# Substitutions at the interface of a minibinder with Spiroplasma NusB

The starting design was a 69-residue helical minibinder that lay with its third helix against NusB, a transcription antitermination protein from Spiroplasma. All structures were modelled, so every effect on binding should be read as a prediction rather than a measurement.

Target sequence: MEKSITYLKKQRRSSVQILYKLSILNEDIDKIKQEVLDNSQFDKLDDDLINYILKILDQYETIKQSILKLIPNNWSWERLPNIIKAILSVSAFEIINNINPKAVVINEAIEMVREFLPSWDTNFINGLLDKIN

Starting binder sequence: MKEKGLEQVKTMREKTGGSPEYLDIAEEIIKKAKDKTIIDVAILLEEVEYSPSKADEVSKKLKEILKKQ

A model of the two together, with the target as the first chain:
């Protein structure tokens, strides 16, 4: 099944919202997985989106560690806005798993930052994600 | 999310020392909404925390969300 650019953008944004919830609630990943599978708390999620989100959640600790290695010493994960944590996590997931070319992933991450937290510095996002393998 | 959203509003009221319109609107939305909408509101409130000059713009967006409920 062919997916449009609009669908791919929605997939990222839905995943960002779910990861935002994980961050703000400091919830057990298994509880969030159940909420995704129950499909009751978010907009109706199709099967492809559910699978995408579940892969992120399955790899969440690996993704987080990849980001943590690259955070400058004068920063900390805890000081990042929760929406930035979510955007970085979805973006790092796509880079690590070769889902989309890194340049595309970085551009989409910057677009999301400008959409959700336009006051925040996008250079940090670009620099960090460029270093993820 | 409802409890965390209402906690965010309470914390922001304490920091501002007043009763800004965007917080009253946000609270009303959160009381009736599902998680998706509460998350949208929480992100908007985070923007005001990072840039207080955006308060009027955020109030407008929150009014649009409330109107659709």

The beginning of binder helix 3 formed salt bridges with NusB Lys21 and Asp43. Its middle covered NusB Tyr20, and its far end reached the target loop running from Leu117 to Trp120. Binder Met1 and Lys4 also rested against NusB Ile24 and Leu25. Each mutant was made from, and compared with, the working design, meaning the best design up to that point. All substitutions were in the binder.

## The surface around NusB Tyr20

The first mutant, A42W, replaced an alanine that lay against NusB Tyr20. Predicted binding was weaker, and the starting design was kept. The mutant could not be placed reliably on the target, possibly because the rigid indole was too large for the space beside the tyrosine.

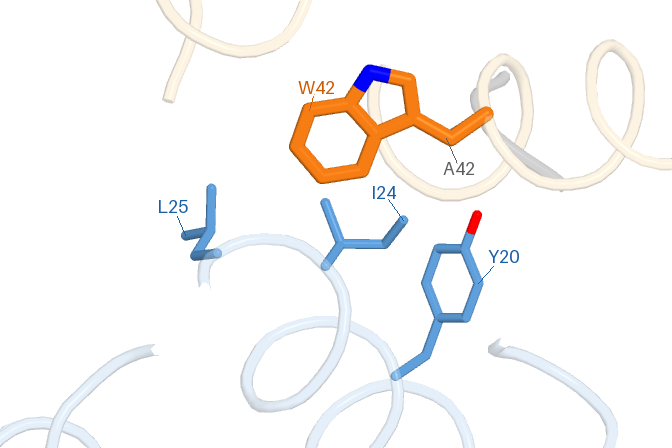
A42W is shown near NusB Tyr20, Ile24 and Leu25, with the old side chain in gray, the new one in orange and target residues in blue. Only one of the repeated predictions is pictured each time, with dashes for its possible hydrogen bonds; the text counts only contacts that most of the models share.

I39V shortened a side chain that touched NusB Gln17, Tyr20 and Lys21. This mutant had stronger predicted binding and became the working design. Valine kept the same partners, while binder Lys36 gained contact with NusB Phe42, and binder Glu46 with NusB Tyr20. Removing one carbon may have let the helix settle closer to the target.

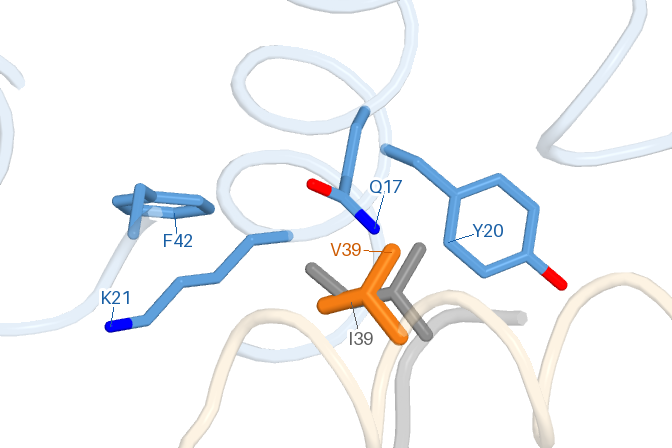
I39V is shown with NusB Gln17, Tyr20, Lys21 and Phe42.

## The contact face of binder helix 3

T16S+Y50K changed a helix 1 threonine with no consistent target contact and a tyrosine that rested on NusB Pro81, Leu117 and Trp120. Predicted binding was far weaker, and the pair was discarded. No dependable bound arrangement emerged. Exchanging an aromatic ring for a charge on a nonpolar patch was the likelier cause, although the substitutions were not tested separately.

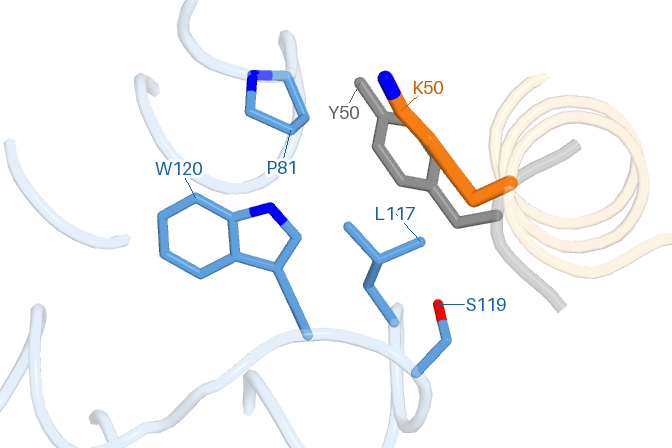
Y50K is shown with NusB Pro81, Leu117, Ser119 and Trp120.

K36M+V39M altered successive turns of the helix. The lysine had formed a salt bridge with NusB Asp43, touched its Gln17 and Phe42, and made backbone hydrogen bonds to its Gln17 and Gln41. The valine had contacted NusB Gln17, Tyr20 and Lys21. With both methionines, predicted binding became much weaker, so neither was kept. The binder's position was uncertain, and either the missing positive charge or crowding at position 39 could have contributed.

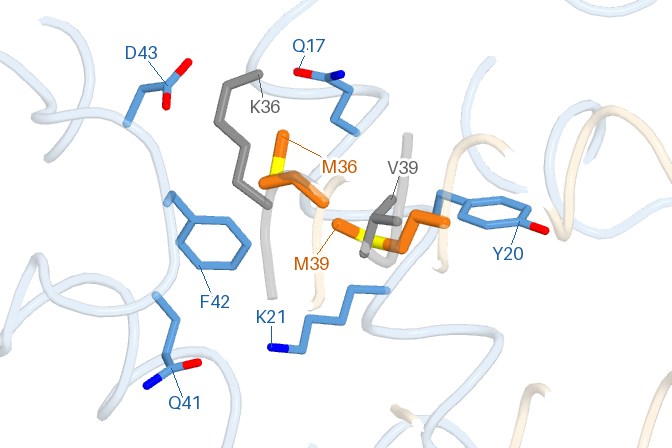
K36M+V39M is shown with NusB Gln17, Tyr20, Lys21, Gln41, Phe42 and Asp43.

In I43L+K54L, the replaced isoleucine had sat among NusB Tyr20, Ile83 and Phe116, whereas the lysine had only grazed NusB Pro118. The mutant was set aside with weaker predicted binding. Both leucines kept the earlier partners, and Leu43 added a backbone hydrogen bond to NusB Tyr20. However, binder Lys36 lost contact with NusB Gln17, as did binder Lys4 with NusB Leu25. The different branching at position 43 may have shifted the binder, though K54L could not be excluded as a cause.

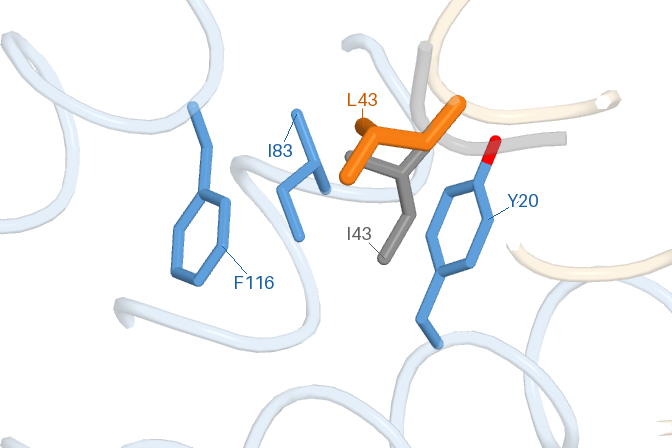
I43L is shown with NusB Tyr20, Ile83 and Phe116.

## The NusB loop around Pro118

E47K reversed the charge of a residue that touched NusB Pro118. Predicted binding grew stronger, and E47K joined I39V in the working design. The lysine lay along NusB Phe116 and Pro118 and donated a hydrogen bond to the backbone of NusB Glu115. Binder Tyr50 gained a backbone hydrogen bond to NusB Ser119 and binder Lys54 settled against Pro118, although binder Asp35 lost contact with NusB Gln41. A long, positive donor probably suited this spot near an acidic residue better than a carboxylate did.

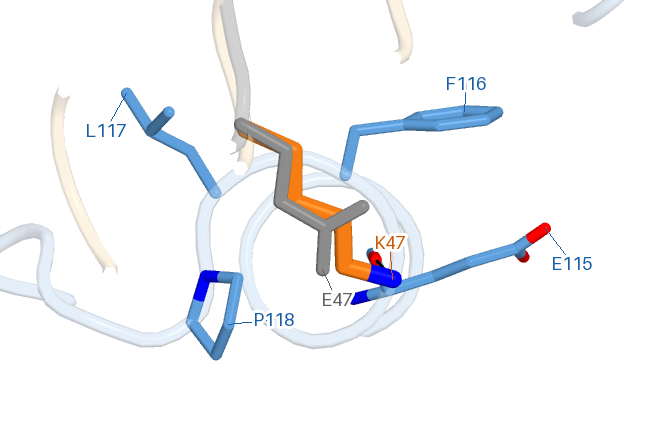
E47K is shown with NusB Glu115, Phe116, Leu117 and Pro118.

Y50S removed the ring that covered NusB Pro81, Leu117 and Trp120. The result was weaker predicted binding, so tyrosine stayed. Serine hydrogen-bonded to NusB Ser119 but no longer reached the nonpolar patch. Binder Glu46 also lost packing against NusB Tyr20 and Pro81, and binder Ala42 lost its backbone bond to Tyr20, suggesting that the ring had helped seat neighbouring turns.

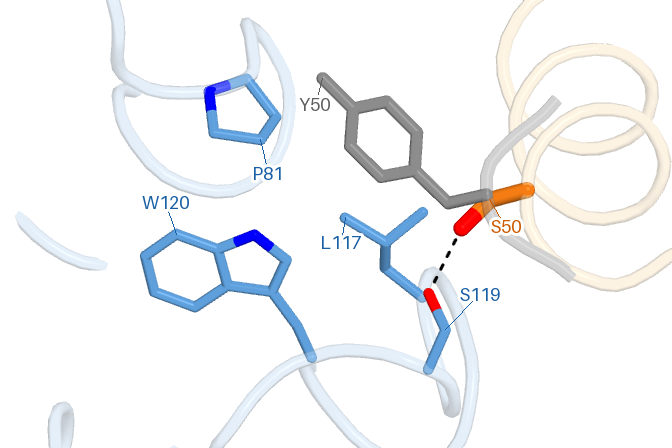
Y50S is shown with NusB Pro81, Leu117, Ser119 and Trp120.

## Polar contacts along the helix

E46Q neutralized a glutamate that touched NusB Tyr20, Pro81 and Asn82 and hydrogen-bonded to that tyrosine and to the target backbone at Asn82 and Ile83. Binding was predicted to be weaker, and glutamate was retained. Glutamine preserved only the packing against Tyr20 and the bond to Ile83. A carboxylate accepts hydrogen bonds through both oxygens, which probably matched the adjacent backbone NH groups better than an amide could.

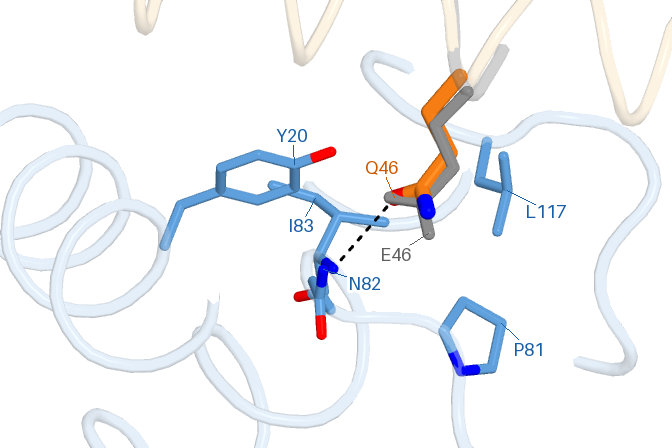
E46Q is shown with NusB Tyr20, Pro81, Asn82, Ile83 and Leu117.

D35S replaced an aspartate that formed a salt bridge with NusB Lys21 but also lay near the like charge of NusB Glu35. Predicted binding was essentially unchanged, and the working design kept aspartate. Serine hydrogen-bonded to Lys21, while binder Lys36 lost its backbone bond to NusB Gln17. Relief from repulsion may have roughly offset the lost attraction.

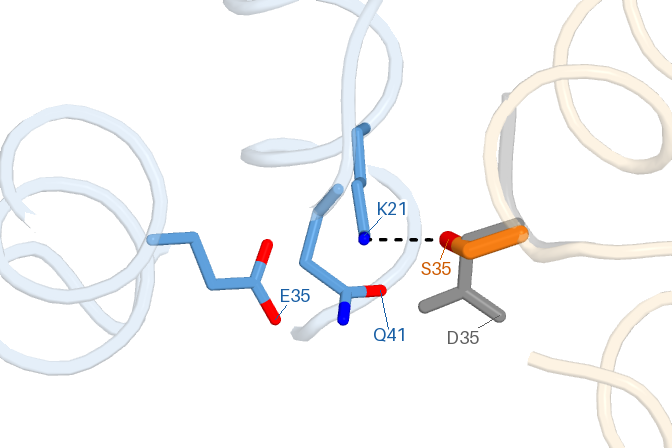
D35S is shown with NusB Lys21, Glu35 and Gln41.

K47M+S51N replaced the lysine that engaged NusB Glu115, Phe116 and Pro118, together with a loop serine hydrogen-bonded to NusB Ser119. The combination gave weaker predicted binding and was not adopted. Methionine touched only Phe116, whereas asparagine contacted Pro118 and bonded to both the side chain and backbone of Ser119. Losing the lysine's charge and hydrogen bond plausibly outweighed anything the asparagine added.

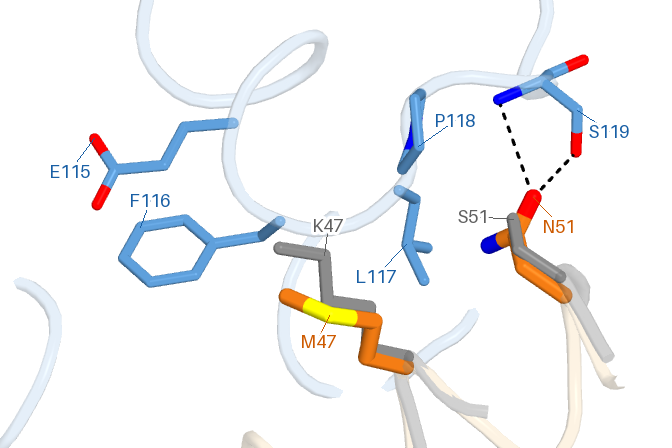
K47M+S51N is shown with NusB Glu115 through Ser119.

## The nonpolar patches and their borders

I43A trimmed the side chain lodged between NusB Tyr20, Ile83 and Phe116. Far weaker predicted binding followed, and isoleucine remained. Alanine touched only Tyr20, to which it also made a backbone hydrogen bond. Binder Lys36 and Val39 lost interactions with NusB Gln17, and binder Glu46 lost packing against Tyr20. Isoleucine thus appeared to fill a hydrophobic hollow and steady the whole helix.

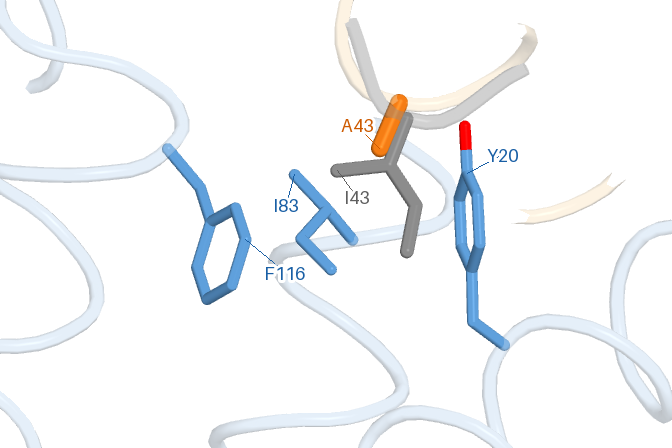
I43A is shown with NusB Tyr20, Ile83 and Phe116.

V39I restored the starting residue where valine met NusB Gln17, Tyr20 and Lys21. Predicted binding was weaker, so valine was kept. Isoleucine had the same partners, and binder Glu46 even gained packing against NusB Ile83, so the contacts did not explain the result. It nevertheless agreed with the earlier preference for valine, now with Lys47 present in the binder.

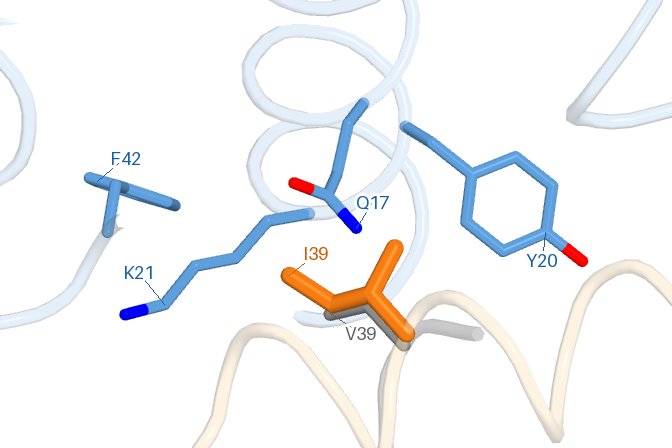
V39I is shown with NusB Gln17, Tyr20, Lys21 and Phe42.

Y50D put a short acid in place of the tyrosine lying on NusB Pro81, Leu117 and Trp120. This made predicted binding much weaker, and the mutant was dropped. Aspartate touched Leu117 and hydrogen-bonded to NusB Ser119, but binder Ala42 and Glu46 lost the same interactions as with Y50S. The larger penalty than for serine may have reflected the cost of holding a charge against a nonpolar surface.

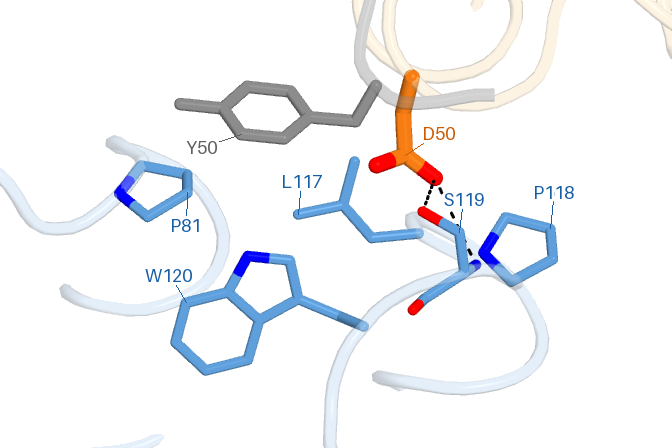
Y50D is shown with NusB Pro81 and Leu117 through Trp120.

D35E+V39L lengthened both the aspartate paired with NusB Lys21 and the valine touching NusB Gln17, Tyr20 and Lys21. Predicted binding came out weaker, and neither substitution was carried forward. The new glutamate kept the salt bridge and remained near NusB Glu35. Leucine lost contact with Tyr20, and binder Glu46 traded packing against NusB Tyr20, Pro81 and Asn82 for Ile83. This was consistent with limited room at position 39, although the two effects were not separated.

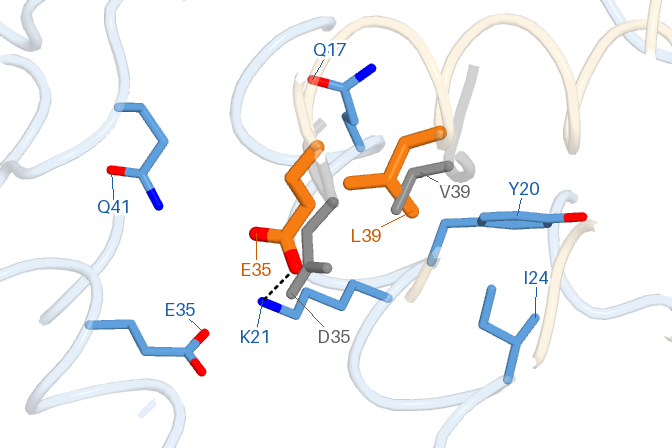
D35E+V39L is shown with NusB Gln17, Tyr20, Lys21, Ile24, Glu35 and Gln41.

## The sites beside NusB Tyr20 and Ser119

E46M removed the carboxylate that bonded to NusB Tyr20 and the target backbone at Asn82 and Ile83. The mutant showed far weaker predicted binding, leaving the working design as it was. Modelling gave no well-defined complex. Methionine could not reproduce those hydrogen bonds, which may explain why it fared worse than glutamine, which had preserved part of the network.

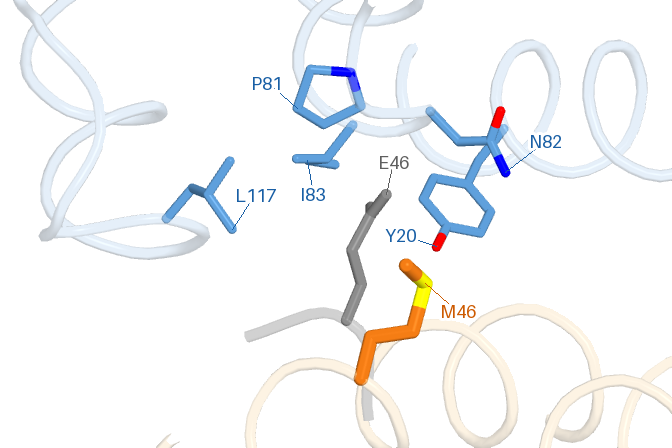
E46M is shown overlaid on the working design's pose, with NusB Tyr20, Pro81, Asn82, Ile83 and Leu117.

A42L+S51N changed the alanine that touched NusB Tyr20 and bonded to it through the backbone, along with the serine bonded to NusB Ser119. Predicted binding was stronger, and both substitutions entered the working design. Leucine kept the Tyr20 interactions and also reached NusB Ile24. Asparagine lay against NusB Pro118 and Ser119 and bonded to the latter's side chain and backbone, while binder Lys54 lost its Pro118 contact. Leucine may have filled a space too tight for tryptophan. Neither substitution was tested alone, however, and S51N had also appeared in a mutant with weaker predicted binding, so the gain could be assigned only to the pair.

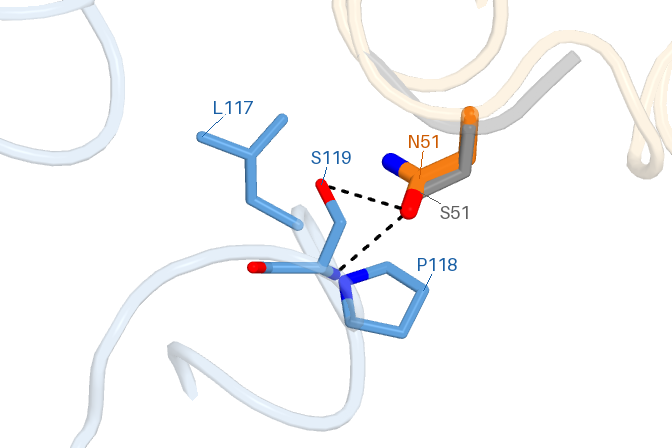
S51N is shown with NusB Leu117, Pro118 and Ser119.

## The interface as a whole

The best design overall carried I39V+A42L+E47K+S51N. Its predicted binding was far stronger than that of the starting design, and its interface was modelled with confidence.

Final binder sequence: MKEKGLEQVKTMREKTGGSPEYLDIAEEIIKKAKDKTIVDVLILLEKVEYNPSKADEVSKKLKEILKKQ

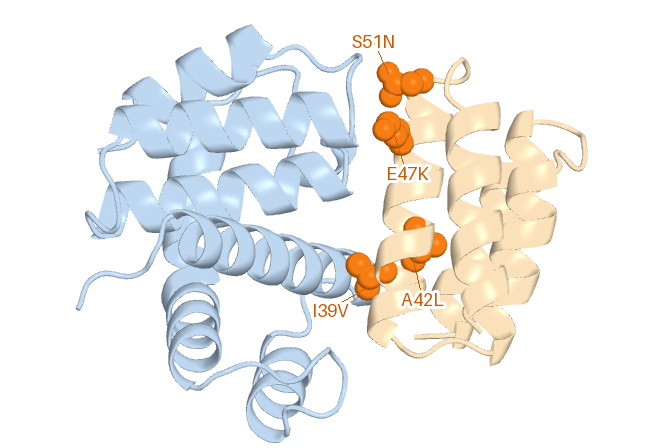
The final complex is shown with NusB in pale blue, the binder in pale orange and the side chains that differ from the start as orange spheres.

The predictions favored a binder helix anchored by Ile43 among NusB Tyr20, Ile83 and Phe116, by a Glu46 carboxylate facing the target backbone at Asn82 and Ile83, and by a Tyr50 ring over NusB Pro81, Leu117 and Trp120. Around these anchors, they preferred a compact valine at binder position 39 and a hydrogen-bonding lysine at 47, with leucine at 42 and asparagine at 51 favored together. Binder Lys36 remained paired with NusB Asp43, though its contribution was never isolated, and position 35 tolerated serine.

The models argued against larger side chains at binder position 39, tryptophan at 42, alanine at 43, neutral replacements at 46, and small or charged residues at 50. New hydrogen bonds did not make up for leaving the target's nonpolar patches uncovered.